The target is a type II toxin-antitoxin system PemK/MazF family toxin from Streptosporangiales.

Target sequence: MPHPSDPPKRGEIYWVDHNPARGSEQAGMRPGVIISRDSFNSRMRVVVVATMTSQVKPSLTKVAVMLPRNQPLKKEGQILSFQIMTIDKARLGGYMGCLDKNQIEDLKESLRFVWDL

Starting minibinder: SDESEAILYAMAKNMMNAGVLDYFTPEERAEVKEKFKKVKELYEKAKKKDPESREEFKKAVREFVKVFLKFIIDDE

The predicted pose of the binder on its target:
Amino acid sequence: MPHPSDPPKRGEIYWVDHNPARGSEQAGMRPGVIISRDSFNSRMRVVVVATMTSQVKPSLTKVAVMLPRNQPLKKEGQILSFQIMTIDKARLGGYMGCLDKNQIEDLKESLRFVWDL
Amino acid sequence: SDESEAILYAMAKNMMNAGVLDYFTPEERAEVKEKFKKVKELYEKAKKKDPESREEFKKAVREFVKVFLKFIIDDE
């Protein structure tokens, strides 16, 4: 079984509550990928994540990152580079997997495109 | 939609209020705070719902997130 890093690292995917207004009574959990760099993650009590979805929209091209099935999650999905949030590390839910090096570069390029970096 | 500005503002507020400012140098922190101040100011104007104020607000959010992420995602 893959194991999460301690401290969490960029590219790691966790269950995260992305919509607290929806669901104090229901888990409003969606996968999120850590986008903050490792020095940030090791030093701070928080991490920055981008939302992931299994409801793939191929038209989102540069503002999202397509993830094929089993790379790393069982189902295909997308990282939504325009939908980011900062969360306390203590609120990271279950570890789901990690992006490979090429996928992390794709994520960085998508973030640079969306946010003019 | 009427909710898009509130959603963007909540995102920007979350970034500022989550304790990240201690990560930044004093100069970086000042820049981030300056951009967020503009986001707050233009959010109030965007409540009038005229197209120009709403566009200015969205641009301010983009500029804020740009500066915020510049210090957090690139390696130094």

All structures and binding outcomes here are computed predictions, and none has been measured.

We begin with R62I, K66W, K70L and I73Q in the binder's fourth helix. Arg62 and Lys66 hydrogen-bond to the target's backbone at Val114 and Asp116, Lys70 grazes its Leu117, and Ile73 rests against its Ile35, Leu111 and Leu117. The design is predicted to be strongly deleterious, with no reliable bound structure. Putting polar glutamine in that greasy patch is one possible cause.

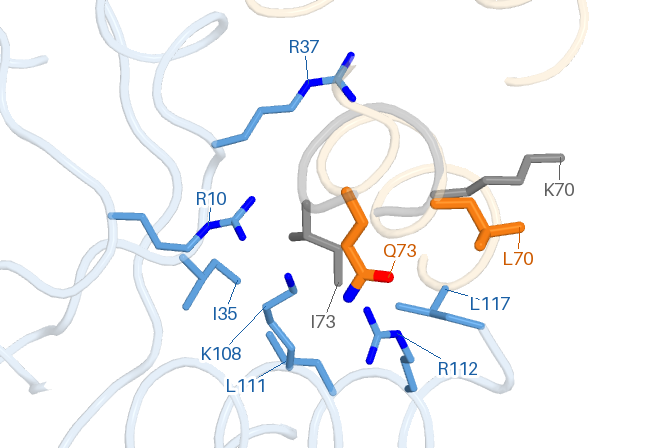
I73Q and K70L overlaid on the earlier pose near target Ile35, Leu111 and Leu117, with old side chains gray, new ones orange and target residues blue. These views use one predicted model apiece and draw its polar contacts as dashes; the description keeps to bonds found in a majority of the models.

Next is V20A alone, in the second helix, where valine leans on the target's Phe40. It comes out ahead in the prediction and becomes the baseline. Alanine keeps that contact, so a smaller side chain may simply let the helix settle more comfortably.

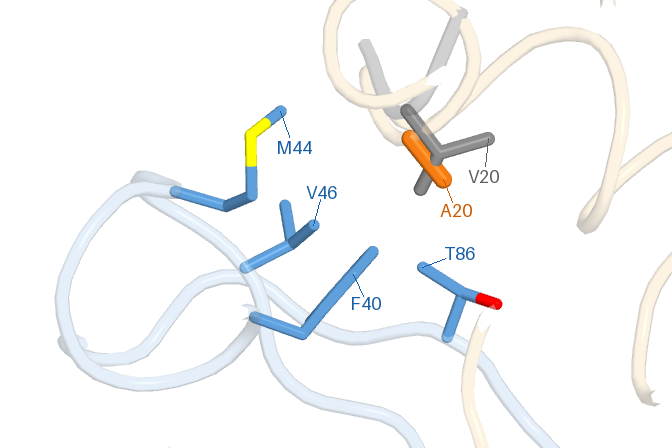
V20A beside target Phe40, Met44, Val46 and Thr86.

Now take L8Y, Y23F and R62K. Leu8 has no lasting target contact, and Arg62 now only brushes the target's Val114 and Trp115. Tyr23 lies against its Arg37, Phe40, Arg43 and Met44, and hydrogen-bonds to Arg37 and Ser39. The predicted effect is neutral, so the baseline stays. Lys62 meets the target's Trp115, while Phe23 keeps the packing without the hydrogen bonds, suggesting that the ring matters more than the hydroxyl.

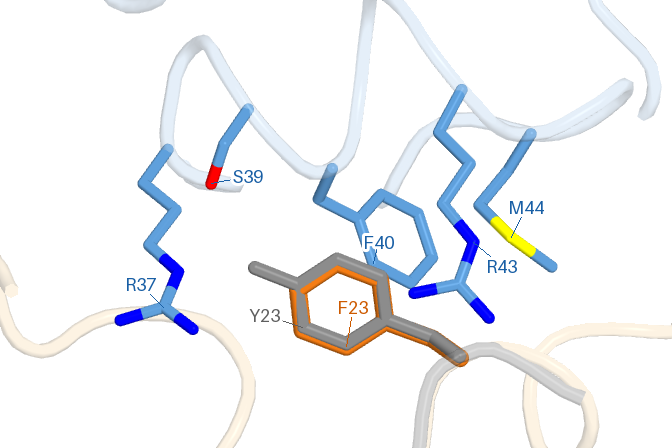
Y23F among target Arg37, Ser39, Phe40, Arg43 and Met44.

The next design combines A20F, I73D and D75Q. Ala20 touches the target's Phe40, Ile73 its Ile35 and Leu111, and Asp75, in the binder's tail, forms salt bridges with its Arg10 and Lys108. These mutations are predicted to diminish binding sharply, and no dependable pose emerges. Crowding at 20, a charge among hydrophobic residues at 73 and the missing charge at 75 could each contribute.

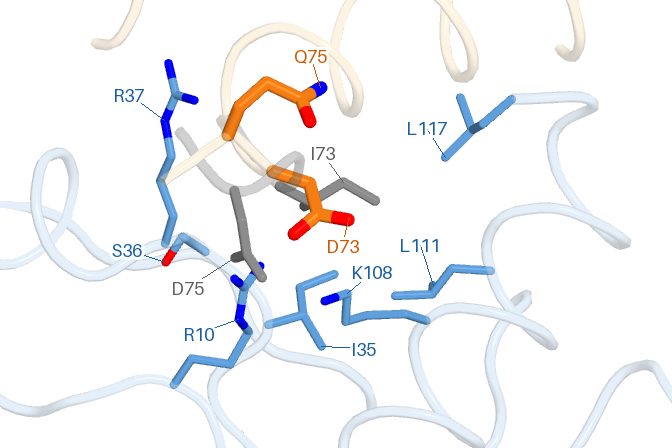
I73D and D75Q overlaid on the earlier pose near target Arg10, Ile35, Lys108 and Leu111.

Consider A18Q, A20L, D74Q and D75E. Ala18 sits on the target's Thr86 and Ala20 on its Phe40; Asp74 bonds to its Arg37 through the backbone, and Asp75 pairs with its Arg10 and Lys108. This design falls far behind in the prediction. Gln18 loses its contact, and Glu75 makes neither salt bridge. Leu20 actually touches more of the target, adding Val46 and Thr86, but that bulk may force a poorer fit.

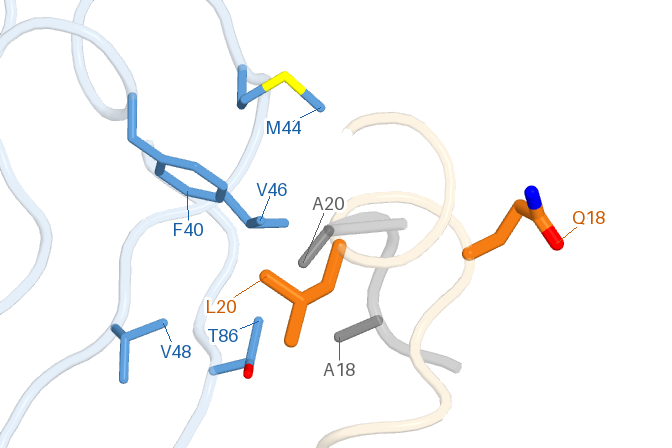
A20L and A18Q near target Phe40, Val46 and Thr86.

What about Y9S, F71V and D74F? Tyr9 has no regular target partner, while Phe71 and Asp74 both use their backbones to bond to the target's Arg37. The prediction is neutral, and we keep the baseline. Phe74 retains its bond and reaches the target's Lys108, Arg112 and Leu117, but Val71 loses its bond and the binder's Asp75 trades target Arg10 for Arg37. Gains and losses may cancel.

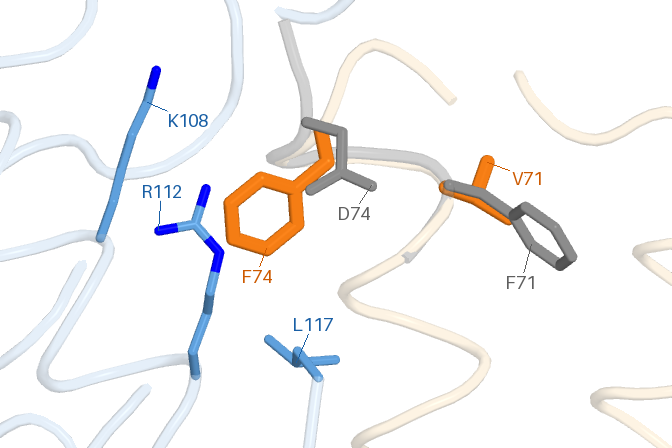
D74F and F71V, with target Lys108, Arg112 and Leu117.

We turn to M11E, A20V, L69R and I72V. All four replace nonpolar contacts with the target: Met11 on Ile84 and Trp115, Ala20 on Phe40, Leu69 on Trp115 and Leu117, and Ile72 on Phe40 and Val48. The set is predicted to be highly deleterious and yields no trustworthy complex. Besides undoing V20A, it places charges on either side of the binder's contact with target Trp115, where shedding their water would probably be costly.

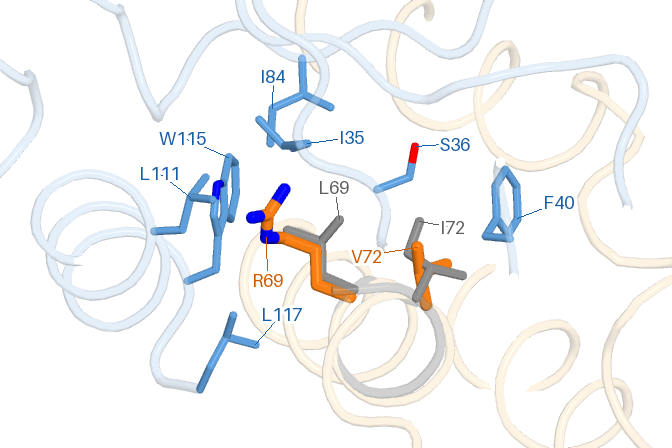
I72V and L69R overlaid on the earlier pose near target Phe40, Ile84, Trp115 and Leu117.

Then come K66Q, F68Q, D75Y and E76S. Lys66 forms a salt bridge with the target's Asp116, as Asp75 does with its Arg10 and Lys108. Phe68 just skims the target's Val48 and Thr86, and Glu76 its Arg37 and Ser39. The design comes out level with the baseline in the prediction and is set aside. Gln66 lies against the target's Trp115 and Asp116. Tyr75 covers its Arg10, Lys108 and Leu111 and bonds to the backbone of its Ile35, perhaps compensating for the lost charge pairs.

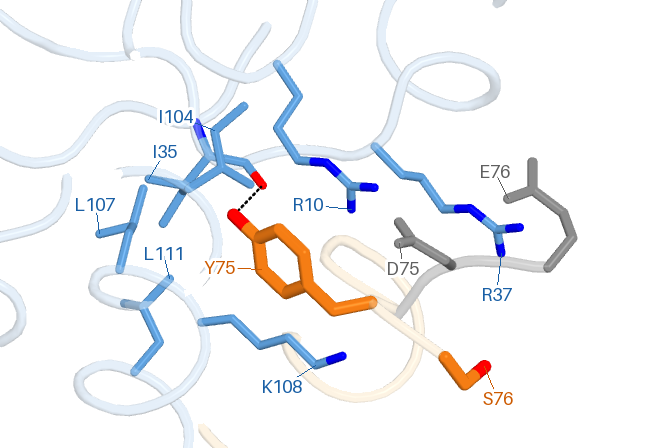
D75Y and E76S near target Arg10, Ile35, Arg37, Lys108 and Leu111.

Another design carries D22A, Y23F, I72V and I73M. Asp22 is at the fringe of the target's Arg43 and Met44, Tyr23 spans its Arg37 to Met44, Ile72 meets its Phe40 and Val48, and Ile73 its Ile35 and Leu111. Predicted binding is essentially unchanged, as is the baseline. Phe23, Val72 and Met73 all preserve the packing, so these sites seem to accept similar nonpolar shapes.

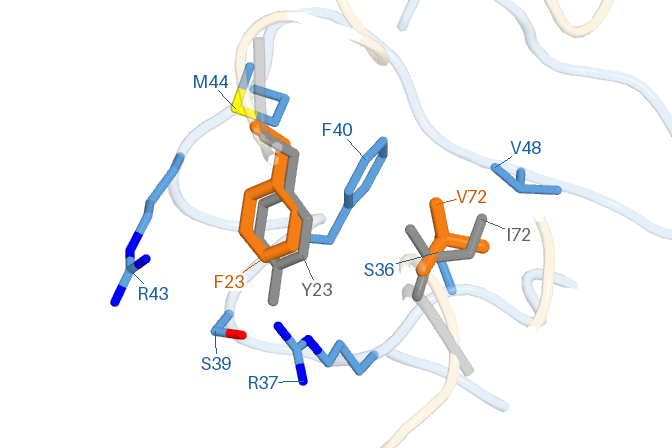
Y23F and I72V around target Arg37, Phe40, Met44 and Val48.

Now we look at G19D, R62K and F71V. Gly19, in the second helix, hardly reaches the target's Met44 and Val46, and Arg62 hardly reaches its Val114 and Trp115. Phe71 bonds through its backbone to the target's Arg37. The combination is predicted to boost binding, and all three mutations enter the baseline. Asp19 rests on the target's Arg45 and hydrogen-bonds to its backbone, Lys62 meets its Trp115, and Val71 keeps the backbone bond. An acid beside arginine is an appealing explanation, especially as the other two mutations appeared in neutral designs, but G19D is not tested alone.

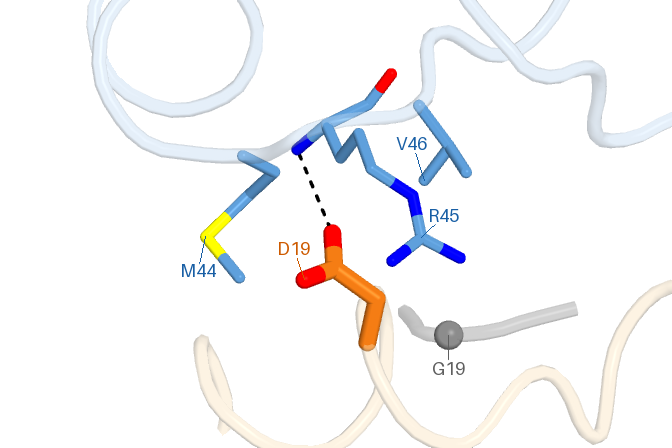
G19D beside target Met44, Arg45 and Val46.

D74E by itself lengthens a tail residue whose backbone bonds to the target's Arg37. It is predicted to be neutral and is not adopted here. Glu74 adds a salt bridge to the target's Arg112, while the binder's Glu76 loses one to target Arg37, so the tail may just be swapping partners.

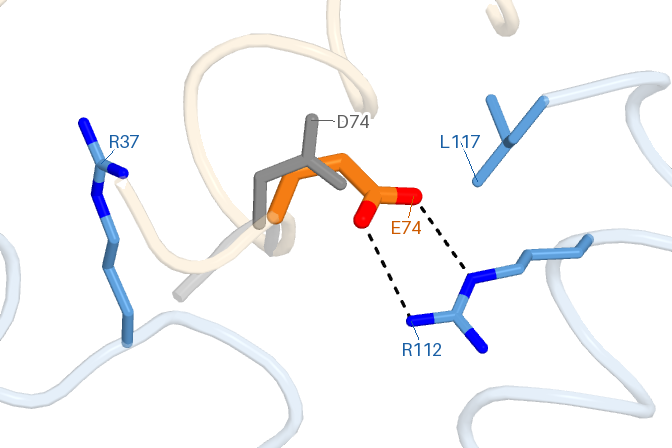
D74E with target Arg37, Arg112 and Leu117.

Take N17D, D19S, D22E and Y23H together. Asn17 touches the target's Thr86, Asp19 holds its Arg45, Asp22 grazes its Met44, and Tyr23 covers its Arg37, Phe40, Arg43 and Met44. The design comes out behind in the prediction. Contacts at 17 and 22 persist, but Ser19 leaves the target's Arg45 for Val46, and His23 loses target Ser39 and Arg43. Either the missing acid or the smaller, more polar ring could be responsible.

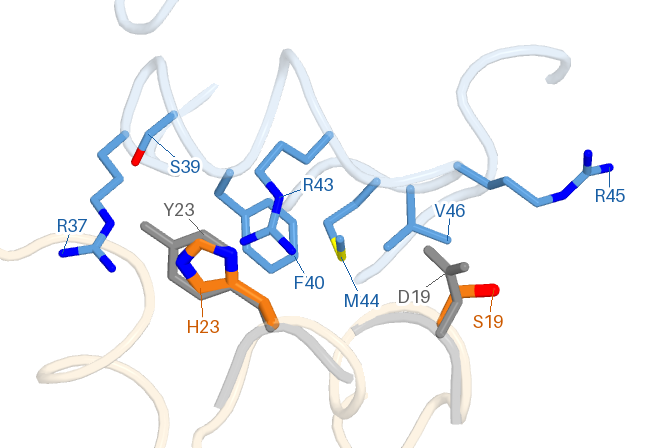
Y23H and D19S near target Arg37, Phe40, Arg43, Arg45 and Val46.

Next we have M15F, I73Q and D74W. Met15, in the first helix, contacts the target's Ile84; Ile73 nestles among its Ile35, Leu111 and Leu117; and Asp74 has the backbone bond to its Arg37. This is predicted to diminish binding. Phe15 extends to the target's Met85 and Thr86, but Gln73 keeps only a backbone bond to its Arg10. Trp74 loses its bond, and the binder's Asp75 loses its salt bridges. Once more a polar residue at 73 accompanies a setback, suggesting that this patch needs hydrophobic cover.

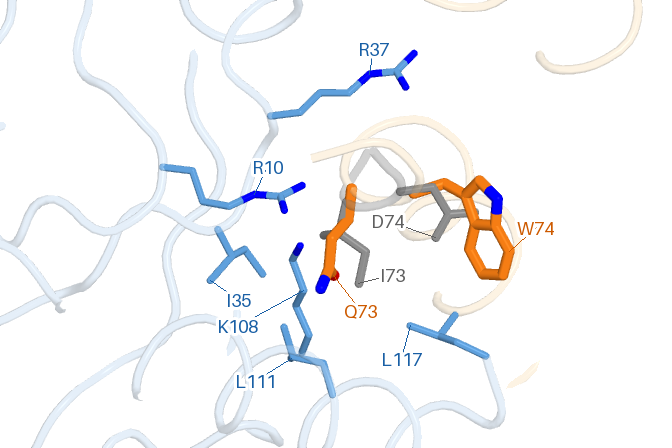
I73Q and D74W near target Arg10, Ile35, Arg37, Leu111 and Leu117.

With M15I, N17S and I72L, we alter Met15 on the target's Ile84, Asn17 on its Thr86, and Ile72 on its Ser36, Phe40 and Val48. The predicted result is a tie, leaving the baseline in place. Ile15 and Ser17 largely withdraw from the target, while Leu72 keeps target Phe40 and the backbone bond to Arg37 and adds one to Arg10. The lost contacts may be dispensable, or offset by the binder's Leu69 reaching target Ile84.

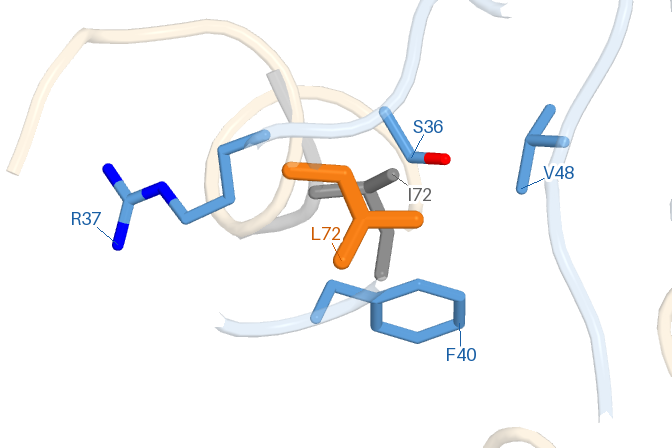
I72L beside target Ser36, Arg37, Phe40 and Val48.

Now consider Y23I, K62R, L69I and I72V. Tyr23 stretches across the target's Arg37 to Met44, Lys62 touches its Trp115, Leu69 its Trp115 and Leu117, and Ile72 its Ser36, Phe40 and Val48. The design is predicted to be deleterious. Arg62 bonds to the backbone of target Val114, and Val72 keeps most contacts. However, Ile23 retains only the target's Phe40 and Met44, and Ile69 lets go of its Leu117. Being hydrophobic is probably not enough at one or both sites; shape seems to count too.

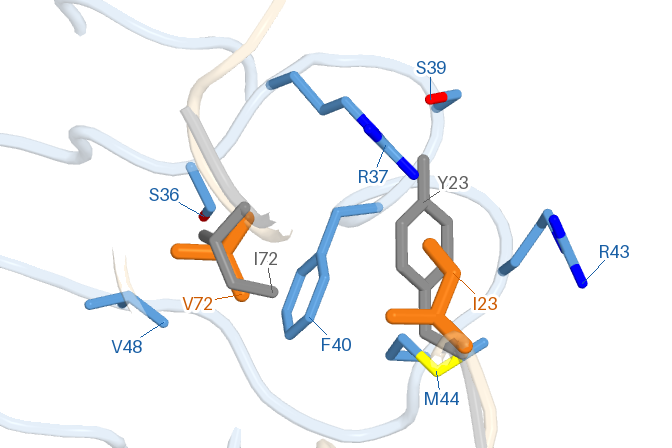
Y23I and I72V around target Arg37, Phe40, Met44 and Val48.

Here are M15L, V67A, I72T and D74E. Met15 rests on the target's Ile84, Val67 has no stable target contact, and Ile72 sits on its Ser36, Phe40 and Val48. Both Ile72 and Asp74 make backbone bonds to its Arg37. The set is predicted to be beneficial and becomes the baseline. Leu15 contacts the target's Ile84 and Met85, and its backbone bonds to target Thr86. Thr72 keeps target Phe40, both bonds to Arg37 survive, and the binder's Leu69 reaches target Ile84. A closer fit along that target strand is plausible. D74E was neutral alone, and the other mutations cannot be separated.

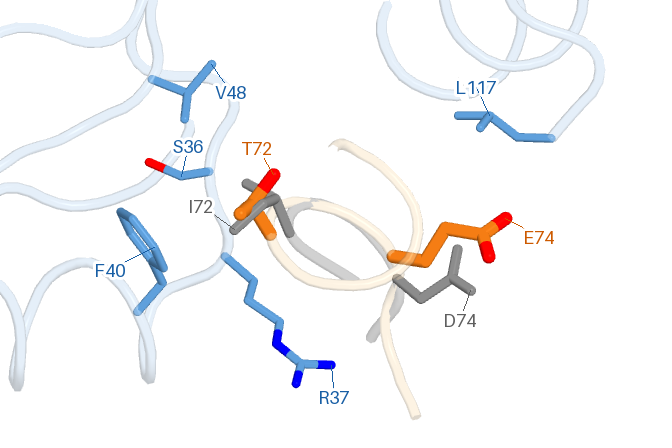
I72T and D74E near target Ser36, Arg37, Phe40, Val48 and Leu117.

We move to K62Y, V65L and E74D. Lys62 now forms a salt bridge with the target's Asp116, Val65 lies on its Trp115, and Glu74 bonds through its backbone to its Arg37. The design lands behind the baseline in the prediction. Tyr62 gives up the salt bridge and rests on target Trp115, Leu65 adds target Ile84, and Asp74 keeps the backbone bond. The binder's Asp19 also loses its salt bridge to target Arg45. Larger residues may crowd the tryptophan, though the contacts do not settle this.

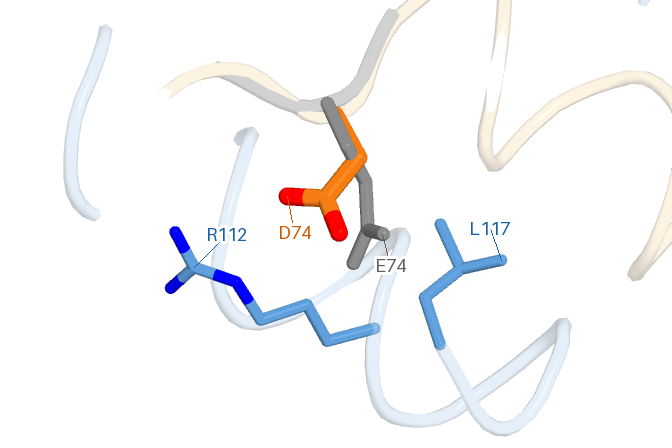
E74D with target Arg112 and Leu117.

The best design therefore carries M15L, G19D, V20A, R62K, V67A, F71V, I72T and D74E. It comes out far ahead of the start in the prediction, with a confidently modelled interface.

Final sequence: SDESEAILYAMAKNLMNADALDYFTPEERAEVKEKFKKVKELYEKAKKKDPESREEFKKAVKEFVKAFLKVTIEDE

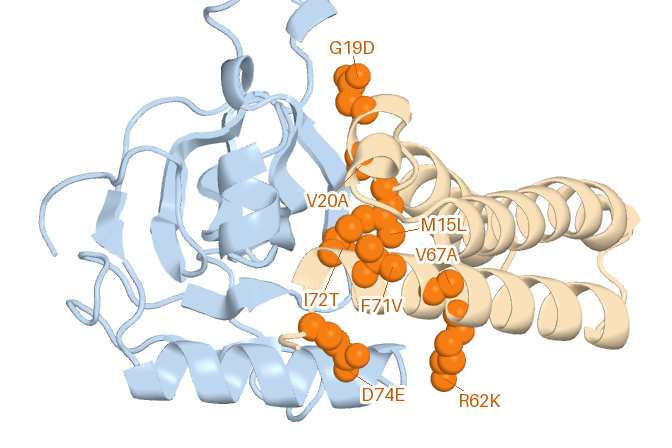
The final complex, with the target pale blue, the binder pale orange and side chains that differ from the start as orange spheres.

So what does this target want? The predictions favor a hydrophobic core, with binder Met11, Leu15, Val65 and Leu69 covering the target's surface around Ile84 and Trp115, and isoleucine or methionine at 73 against its Ile35 and Leu111. Near the target's Phe40, they favor small alanine at binder position 20, the only gain traced to a single mutation, and tyrosine or phenylalanine at 23. Position 72 accepts several medium-sized side chains, including threonine, while its backbone holds the target's Arg37.

Around the edge, the best design matches charges: binder Asp19 with target Arg45, Lys62 with Asp116, and Asp75 with Arg10 and Lys108, although tyrosine at 75 appears tolerable. The predictions argue against bulk at 20, polar residues at 73, charges at 11 or 69, and histidine or isoleucine at 23, bearing in mind that each was tried alongside other mutations. Extra contacts alone do not reliably improve predicted binding.